# Antibody substitutions against an XRE-family regulator

The target is a transcriptional regulator of the XRE family from Alicyclobacillus, possibly one domain of it: MLQSRLREARIAKNMKPSDVAKAVGITERAYRYIEAGERVPSLETAIKLEQVLGIPPRELLVQSNSTSEPGSEQGEHTA
The starting antibody, heavy chain then light chain, each numbered straight along its sequence: VH: QVQLVQSGAEVKKPGASVKVSCRASGYTSLGLSRHWVRQAPGQGLEWMGWSNGITGLTNYTQKFQGRVTLTTDTSINTAYMELSRLRPDDTAVYYCARQPYDGDDVVNFIPWGQGTLVTVSS VL: QSVLTQPPSASGSPGQSVTISCTGTSNDFGFGDYLSWYQHHPGKAPKLMIYEVSKRPSGVPDRFSGSKSGNTASLTVSGLQAEDEADYYCNSDTGGNGSVFGGGTKLTVL

Backbone model:
């Protein structure tokens, strides 16, 4: 099972996924997908998650192993 | 408008490995998650897992632990499912699928790849 | 097996209506709001017919409808046509930690 830093922070604050989703203003399903790393949150959501859970947006938007590949793919879906 | 094109059918012997590719065409969200679903003959659809090339994360059912490797090459918009130590009951059509990116929410599996038949026989 | 239970088969004559059920457990997170239905013709990819219990994607005719009551969701196909003969799967998505398909229902158009 894969875990994100979000899950660890949430559990440390004794919060349910629904509590975080409500505090951030997204659906619980959306939060669960973001926590699992199935998708990357929007910048607005990432900022709110930092306010609630203390995780910097950089950690939510990139989880690469820091290889020398050109890996700045974060903006490709912003049409 | 995104299309998923999978690699061709494979015939393998028990104990071998297979690597199925799933290339996405179309705009932008091509490095996002890809899900894998299979269907054995006479059976229903079985979800296997997902990978995300941007987050570098994967998730898969415990049934495939130690045998499945899900990877993504974002430079060519392609996800891969590799299944090792093949058994005859791994014979199935393997599909890849996406869940569209709609703000922060998830919709359901659309689109799907055309499917890849993997036959495992001695 | 799946935690979502469907009848293995259903049938109806052209022009009639058929309802296919999908029963989950009371603790299925995605069942209430995130249940979907897929149509699967042999040799083709599955096609999304209904999402979020009752919503139709663009291009799906309104003779396909979905509903739920308690832990049972229903897909109703009205005005049956020969091309509706297929396997139908319900699906519950739990938010990135797994997806569950029902066992499938073979719909026969008599």
């Amino acid at each position: 099972m894969l875990q994100s830093r979000l899950r660890e922070a949430r559990i440390a604050k004794n919060m349910k996924p629904s509590d975080v989703a409500k505090a951030v203003g997204i659906t619980e399903r959306a939060y669960r997908y973001i926590e699992a790393g199935e998708r990357v949150p929007s910048l607005e959501t990432a900022i709110k998650l930092e306010q609630v859970l203390g995780i910097p947006p950089r950690e939510l938007l990139v989880q690469s192993n820091s290889t020398s590949e050109p890996g700045s793919e974060q903006g490709e879906h912003t049409a | 408008q995104v299309q998923l094109v999978q690699s061709g059918a494979e015939v393998k012997k028990p104990g071998a490995s297979v690597k199925v590719s799933c290339r996405a065409s179309g705009y932008t969200s091509l490095g996002l998650s890809r899900h894998w679903v299979r269907q054995a003959p006479g059976q229903g659809l079985e979800w296997m897992g997902w990978s995300n090339g941007i987050t570098g994360l994967t998730n898969y059912t415990q049934k495939f632990q130690g045998r499945v490797t899900l990877t993504t090459d974002t430079s060519i918009n392609t996800a891969y499912m590799e299944l090792s130590r093949l058994r005859p009951d791994d014979t199935a059509v393997y599909y890849c699928a996406r869940q569209p990116y709609d703000g922060d929410d998830v919709v359901n599996f659309i689109p799907w790849g055309q499917g890849t038949l993997v036959t495992v026989s001695s | 097996q799946s935690v979502l239970t469907q009848p293995p088969s259903a049938s109806g004559s052209p022009g009639q209506s058929v309802t296919i059920s999908c029963t989950g457990t009371s603790n299925d997170f995605g069942f209430g709001d995130y249940l979907s239905w897929y149509q699967h013709h042999p040799g083709k990819a599955p096609k999304l017919m209904i999402y979020e219990v009752s919503k139709r994607p663009s291009g799906v005719p309104d003779r396909f409808s979905g509903s739920k009551s308690g832990n049972t969701a229903s897909l109703t196909v009205s005005g049956l046509q020969a091309e509706d003969e297929a396997d139908y799967y319900c699906n519950s998505d739990t938010g990135g930690n797994g997806s569950v398909f029902g066992g499938g229902t073979k719909l026969t158009v008599l």
Every structure and every outcome below is a computed prediction; nothing here has been measured.

1. In the computational model, do heavy-chain Thr28→Arg, heavy-chain Tyr101→His and light-chain Asp93→Glu together tighten or loosen the complex? In the starting design, the first incumbent, Thr28 (CDR-H1) has no steady target contact. Tyr101 (CDR-H3) packs against target Arg39 and hydrogen-bonds to the backbone of Val40. Asp93 (CDR-L3) packs against and hydrogen-bonds to target Tyr33. The modelled complex loosens, by a plain margin, and the incumbent stays. The variant has no reliable predicted placement, so its new contacts can't be read. Glutamate keeps aspartate's charge but is longer, which may suit this spot less well; the three changes can't be separated.

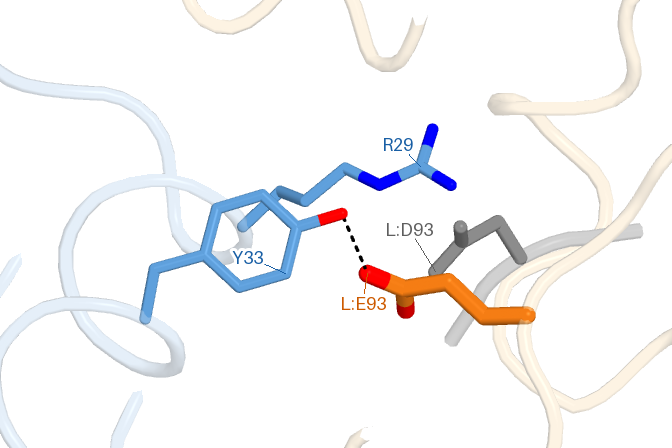
Light-chain Asp93→Glu, with the old side chain in gray, the new one in orange, and target residues Arg29 and Tyr33 in blue. Only one of the repeated predictions is pictured each time, with dashes for its possible hydrogen bonds; the text follows the consensus of the predictions, so the two can differ.

2. Weaker or stronger: the binder with heavy-chain Trp50→Lys and Gln99→Tyr? Trp50, in CDR-H2, lies against target Ala36, Gly37 and Glu38, where a helix gives way to a loop. Gln99, in CDR-H3, only grazes Tyr33, Glu38 and Arg39. Weaker, and by a wide margin in the prediction; the incumbent stays. No trustworthy pose shows what replaces the old contacts. Lysine has no aromatic surface to cover that patch, a likely part of the loss, though Gln99→Tyr may contribute.

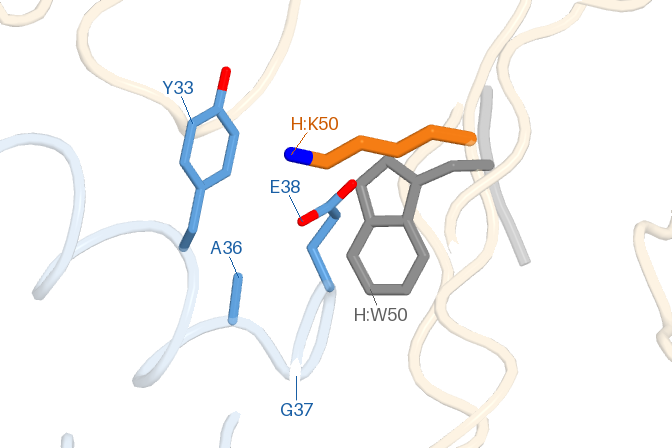
Heavy-chain Trp50→Lys, laid onto the earlier design's pose, near target Tyr33, Ala36, Gly37 and Glu38.

3. How do heavy-chain Ile54→Val, Tyr101→Phe and Asp104→Thr alter the way the binder recognises the target? Ile54 (CDR-H2) packs on target Val40. Tyr101 touches Arg39 and the backbone of Val40, as before. Asp104 (CDR-H3) hydrogen-bonds to Ser42, through both its backbone and its side chain, and to Thr45, against which it also packs. Predicted recognition worsens plainly, and the incumbent stays. The new arrangement is too uncertain to describe. Phenylalanine lacks tyrosine's hydroxyl and threonine lacks aspartate's charge, so either could plausibly cost something.

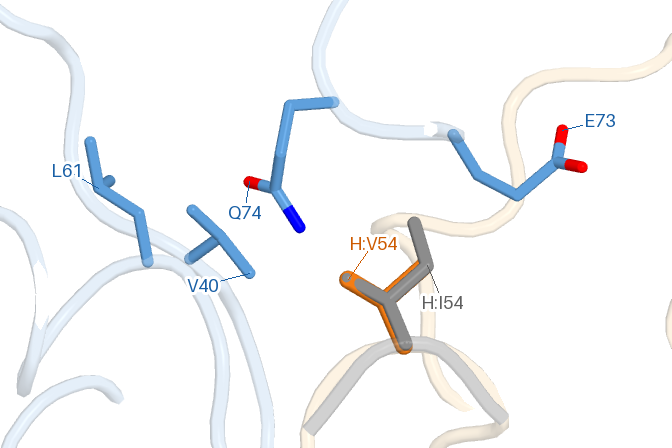
Heavy-chain Ile54→Val, laid onto the earlier design's pose, with target Val40, Leu61, Glu73 and Gln74.

4. Do heavy-chain Thr28→Arg, Trp50→Arg and Val106→Phe give the target a stronger partner than the incumbent? Thr28 still has no steady contact, and Trp50 still covers Ala36, Gly37 and Glu38. Val106, in CDR-H3, hydrogen-bonds to target Arg29 through its own backbone and packs on Tyr33 and Arg39. No, a much weaker one by prediction, so the incumbent stays. Once more the model settles on no dependable pose. Arginine, like lysine, lacks tryptophan's aromatic surface, but the larger side chain at 106 could also be at fault.

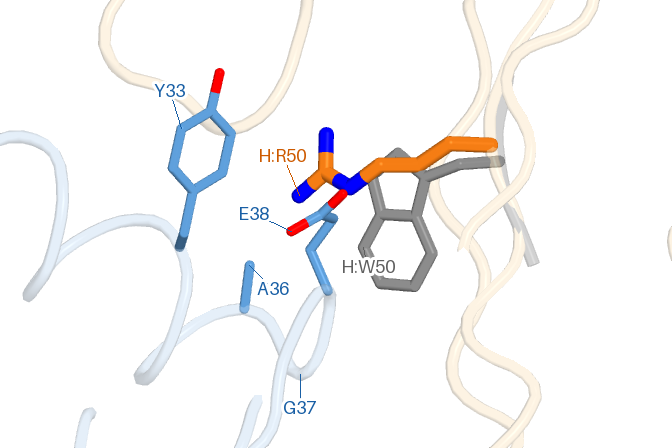
Heavy-chain Trp50→Arg, laid onto the earlier design's pose, with target Tyr33, Ala36, Gly37 and Glu38.

5. Does the variant with heavy-chain Leu30→His and light-chain Gly96→Asn gain or lose affinity for the target? Leu30, in CDR-H1, has no steady contact, and Gly96, in CDR-L3, merely brushes Tyr33 and Ala36. It gains predicted affinity, plainly, and becomes the new incumbent. The binder shifts on the target. Asn96 now packs on target His77 and hydrogen-bonds to it through its backbone, and light-chain Asn97 reaches Ala36, while heavy-chain Leu57 lets go of Gly37. His30 still makes no steady contact. Asparagine has a side chain to pack where glycine has none, which may help, but the pair was not split.

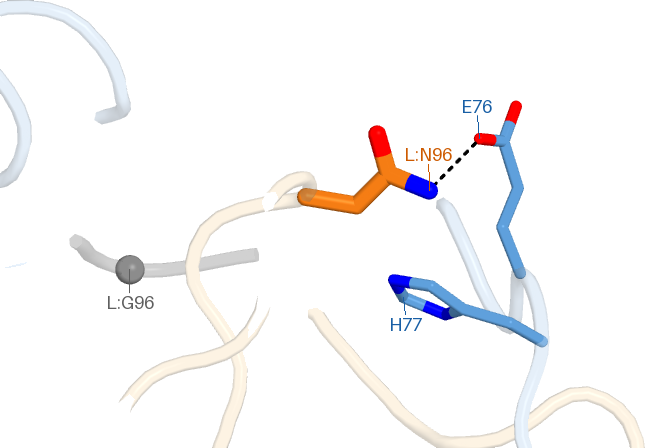
Light-chain Gly96→Asn, with the old binder laid onto the new pose, near target Glu76 and His77.

6. Is the modelled complex tightened or loosened by heavy-chain Asn52→Gln with light-chain Asp93→Ile? Asn52, in CDR-H2, packs on target Glu38 and hydrogen-bonds to its backbone. Asp93 now forms a salt bridge with Arg29 as well as its hydrogen bond to Tyr33. It is loosened, by a large predicted margin, and the incumbent stays. No new contacts can be assigned with confidence. Isoleucine cannot pair with arginine's positive charge, a likely loss, while glutamine's extra length may also disturb the fit at 52.

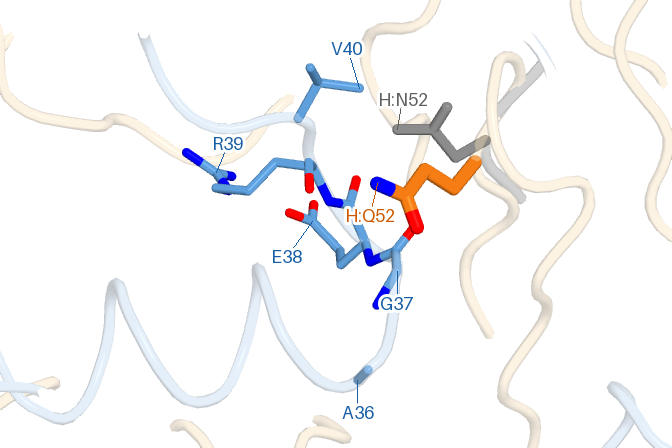
Heavy-chain Asn52→Gln, laid onto the earlier design's pose, with target Ala36, Gly37, Glu38, Arg39 and Val40.

7. Weaker or stronger: the binder with heavy-chain Gly53→Ala, Ile54→Asn and Asp105→Glu? Gly53 (CDR-H2) hydrogen-bonds to target Gln63 through its backbone. Next to it, Ile54 packs on Val40 and Gln63 and shares a backbone-to-backbone hydrogen bond with Ser64. Asp105 (CDR-H3) lies only at the edge of Thr27, Ala30 and Arg39. Weaker, plainly, in the prediction; the incumbent stays. The modelled pose is too unsure to show which contacts survive. Asparagine gives up isoleucine's greasy surface, one possible cost among three changes.

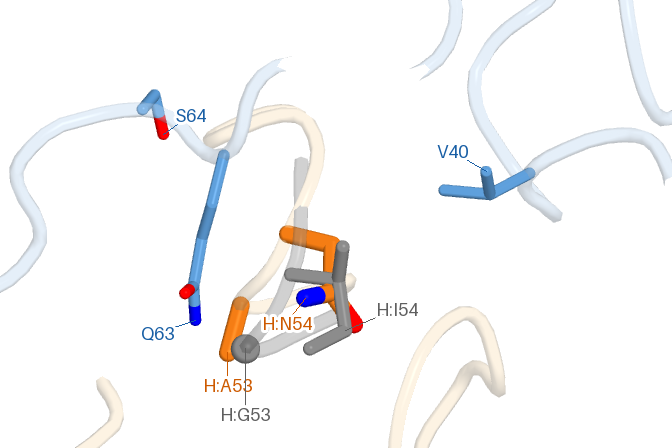
Heavy-chain Gly53→Ala and Ile54→Asn, near target Val40, Gln63 and Ser64.

8. How is recognition altered by heavy-chain Asp104→Ala and light-chain Thr94→Ser? Asp104 packs on target Ile26, Ser42 and Thr45 and hydrogen-bonds to the latter two. Thr94, in CDR-L3, has only a fleeting touch on Thr78. Recognition is predicted to worsen greatly, and the incumbent stays. What the new residues touch remains unresolved. Alanine has no carboxylate with which to hold Ser42 and Thr45, so position 104 is the likelier source of the loss.

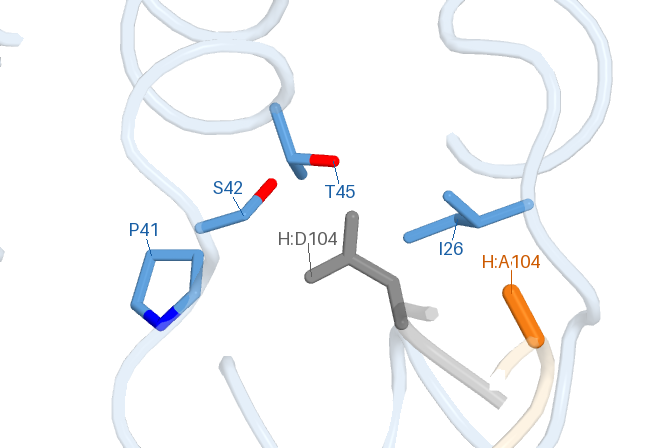
Heavy-chain Asp104→Ala, laid onto the earlier design's pose, with target Ile26, Pro41, Ser42 and Thr45.

9. Is the target given a stronger partner by heavy-chain Asp104→Met, light-chain Asp93→Gln and light-chain Asn97→Trp? Asp104 holds Ser42 and Thr45, Asp93 holds Arg29 and Tyr33, and Asn97, in CDR-L3, packs on Ala36. No, a far weaker one in the model, and the incumbent stays. There is no firm placement from which to read new contacts. Both aspartates lose their negative charge here, which probably hurts, though the bulky tryptophan may add to the damage.

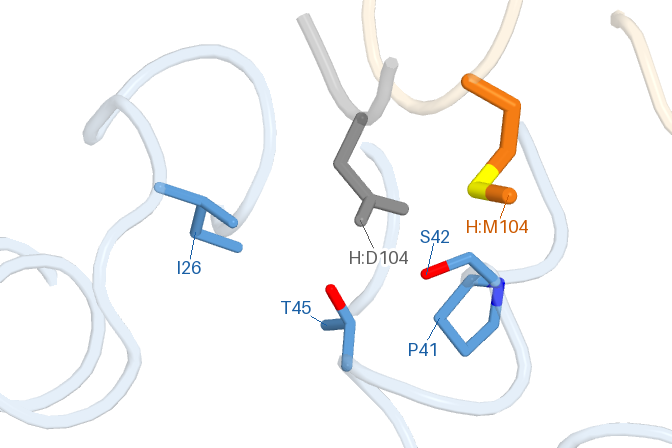
Heavy-chain Asp104→Met, laid onto the earlier design's pose, with target Ile26, Pro41, Ser42 and Thr45.

10. Is affinity gained or lost with heavy-chain Asn59→Trp and Asp104→Asn? Asn59, in CDR-H2, skims Gln74 and Gly75, and Asp104 makes the same Ser42 and Thr45 contacts as before. Affinity is lost, heavily, by prediction; the incumbent stays. The model again offers no clear view of the altered interface. Asparagine is close to aspartate in size but carries no charge, which suggests the charge matters; the added tryptophan keeps that from being certain.

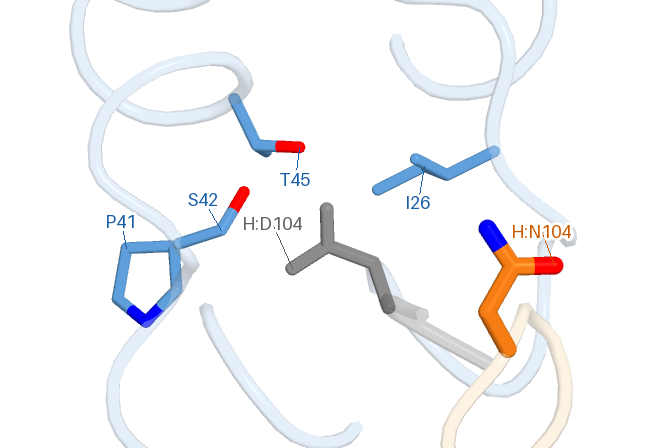
Heavy-chain Asp104→Asn, laid onto the earlier design's pose, with target Ile26, Pro41, Ser42 and Thr45.

11. Do heavy-chain Leu57→Ala, heavy-chain Val106→Pro and light-chain Gly95→Lys tighten or loosen the modelled complex? Leu57 (CDR-H2) packs on target Gln3. Val106 packs on Arg29, Tyr33 and Arg39, with its backbone bonded to Arg29. Gly95 (CDR-L3) just reaches Arg32. They tighten it plainly, and this variant becomes the incumbent. Ala57 packs on Gly37 instead, Pro106 keeps all of valine's contacts, and Lys95 still hardly meets Arg32. Light-chain Phe31 gains Glu28 and Arg29, and Asn97 gains Arg32. Proline's rigidity may help hold the loop, but the contacts don't isolate a cause.

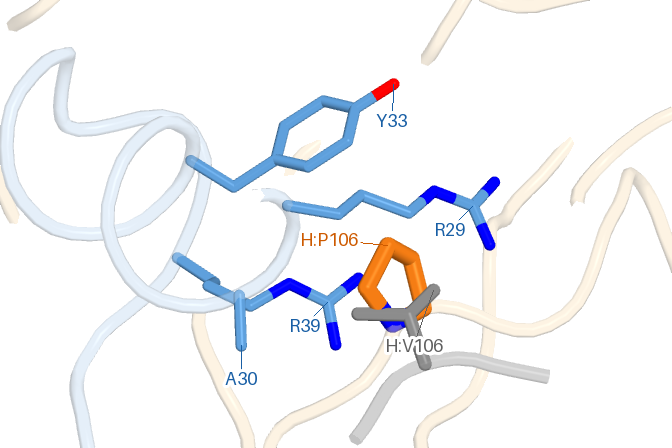
Heavy-chain Val106→Pro, with target Arg29, Ala30, Tyr33 and Arg39.

12. Weaker or stronger: the binder with heavy-chain His30→Leu, heavy-chain Pro106→Val and light-chain Phe31→Leu? His30 barely meets Val40, Pro106 touches Arg29, Tyr33 and Arg39, and Phe31, in CDR-L1, packs on Glu28, Arg29 and Arg32. Weaker, plainly, by prediction; the incumbent stays. The pose moves: Val106 loses its steady contacts, Leu31 keeps only the two arginines, and Asn97 drops Arg32, although heavy-chain Gly31 gains a backbone bond to Val40. Leucine's lack of an aromatic ring may matter, alongside the loss at 106.

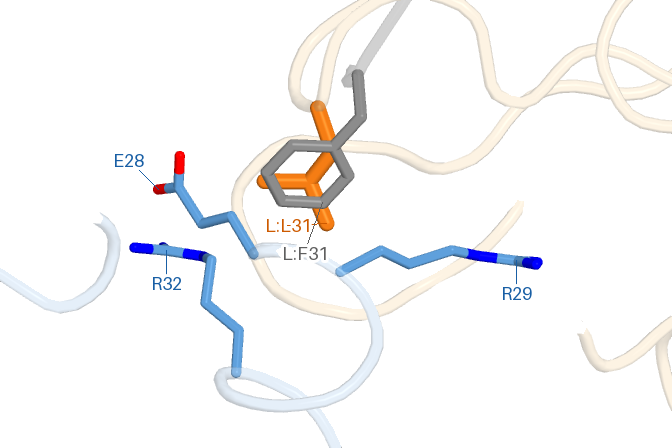
Light-chain Phe31→Leu, with target Glu28, Arg29 and Arg32.

13. How do heavy-chain His30→Leu and Asp105→Glu change recognition of the target? His30 has its faint touch on Val40, and Asp105 hydrogen-bonds to Thr27. Predicted recognition is essentially unchanged, so the incumbent stays. The pose shifts, Leu30 has no steady contact, and Glu105 keeps the bond to Thr27 while also packing on it. Glutamate retains aspartate's charge, which may be why the exchange is tolerated.

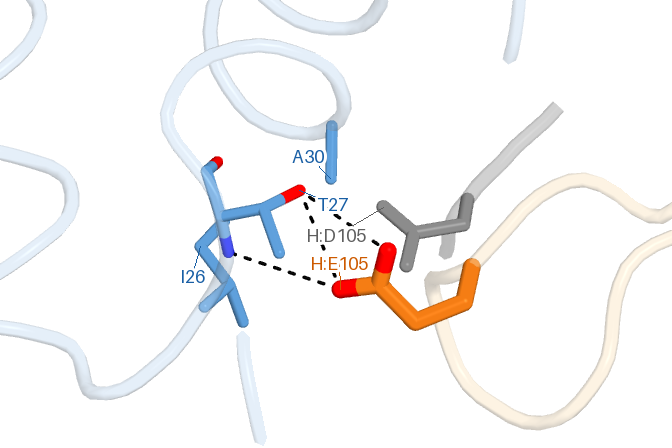
Heavy-chain Asp105→Glu, with target Ile26, Thr27 and Ala30.

14. Do heavy-chain Ile54→Asn and light-chain Asn97→Val make a stronger partner than the incumbent? Ile54 packs on Val40 and Gln63 and bonds backbone-to-backbone with Ser64; Asn97 packs on Arg32 and Ala36. Yes, a plainly stronger one in the model, and it becomes the incumbent. In a shifted pose, Asn54 makes only glancing contact, but Val97 packs on Arg32, Tyr33, Ala36 and Glu38. Asp104 gains a salt bridge and a backbone hydrogen bond to Arg39, while Pro106 leaves Arg39. Valine's nonpolar surface may suit Ala36 and Tyr33 better than asparagine's amide does.

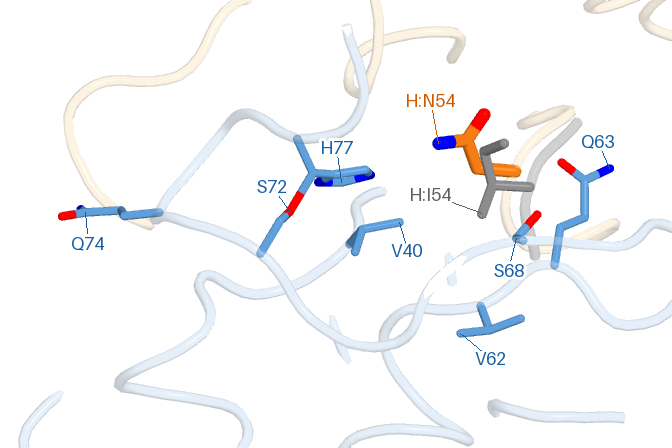
Heavy-chain Ile54→Asn, with target Val40, Val62, Gln63, Ser68, Ser72, Gln74 and His77.

15. Does the variant with heavy-chain His30→Leu, Pro100→Leu and Asp105→Glu gain or lose affinity? His30 and Pro100 (CDR-H3) have no steady contacts, and Asp105 bonds to Thr27. Neither; predicted affinity is about the same, and the incumbent stays. Leu100 now packs on His77 and Thr78, Leu30 grazes Glu73, and Glu105 adds a salt bridge to Arg29, but Gln99 loses its hydrogen bond to Glu38. The gains and the loss may offset one another.

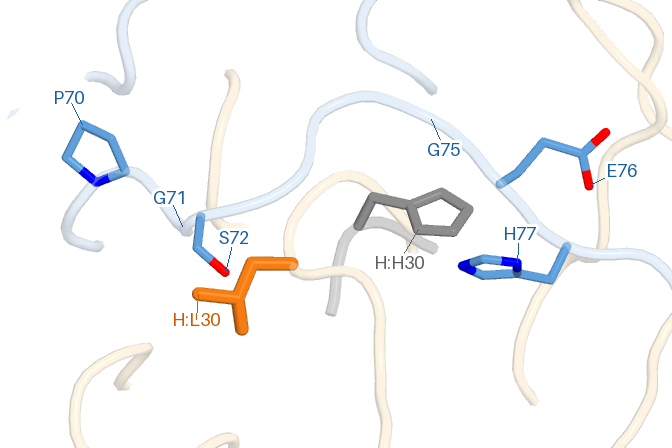
Heavy-chain His30→Leu, with target Pro70, Gly71, Ser72, Gly75, Glu76 and His77.

16. And heavy-chain His30→Leu with Asp105→Glu, now on the newer incumbent: is the complex tighter or looser? His30 has no steady contact here, and Asp105 bonds to Thr27. Neither; the modelled complex ranks about the same, and the incumbent stays. Leu30 remains without steady contact. In a shifted pose, Glu105 keeps Thr27, packs on it and pairs with Arg29, while Gln99 again gives up Glu38. An added charge pair may be balanced by that lost hydrogen bond.

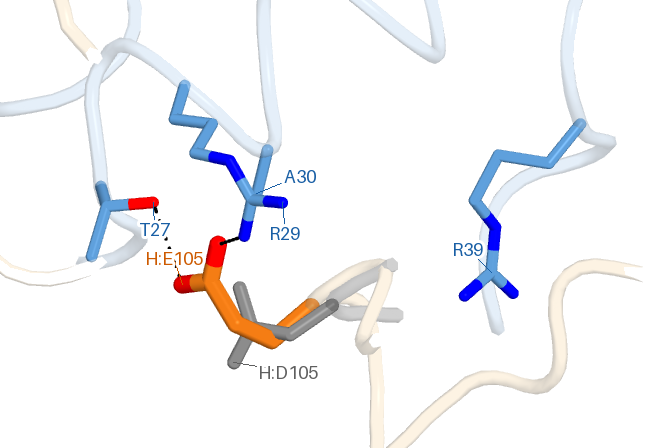
Heavy-chain Asp105→Glu, with target Thr27, Arg29, Ala30 and Arg39.

The overall best is therefore the variant from question 14, predicted to be far stronger than the start, with moderate confidence in its interface: VH: QVQLVQSGAEVKKPGASVKVSCRASGYTSHGLSRHWVRQAPGQGLEWMGWSNGNTGATNYTQKFQGRVTLTTDTSINTAYMELSRLRPDDTAVYYCARQPYDGDDPVNFIPWGQGTLVTVSS VL: QSVLTQPPSASGSPGQSVTISCTGTSNDFGFGDYLSWYQHHPGKAPKLMIYEVSKRPSGVPDRFSGSKSGNTASLTVSGLQAEDEADYYCNSDTKNVGSVFGGGTKLTVL

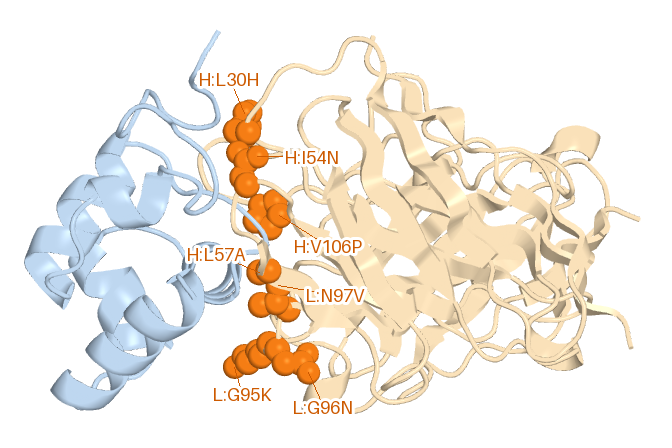
The whole final complex, target in pale blue and binder in pale orange, with the side chains that differ from the start as orange spheres.

What, then, does this target want from a binder? The predictions favor a broad aromatic at heavy-chain 50, over Ala36, Gly37 and Glu38; lysine and arginine both appear only in heavily losing variants. They favor aspartate at heavy-chain 104, facing Ser42, Thr45 and Arg39: threonine, alanine, methionine and asparagine all sit in losing variants. Light-chain 93 likewise favors a short, negative aspartate near Arg29 and Tyr33, and heavy-chain 52 favors asparagine over glutamine beside Glu38. Tyrosine at heavy-chain 101 looks better than histidine or phenylalanine. Each of these changes had company, so the doubt stays.

Proline at heavy-chain 106, phenylalanine at light-chain 31 and a modest nonpolar valine at light-chain 97 fit the best design, again without isolated proof. Heavy-chain 30 and 105 look forgiving, with glutamate about as good as aspartate at 105 when paired with leucine at 30. Avoid, above all, stripping the negative charges that face the arginines and the Ser42 loop, or trading away the tryptophan.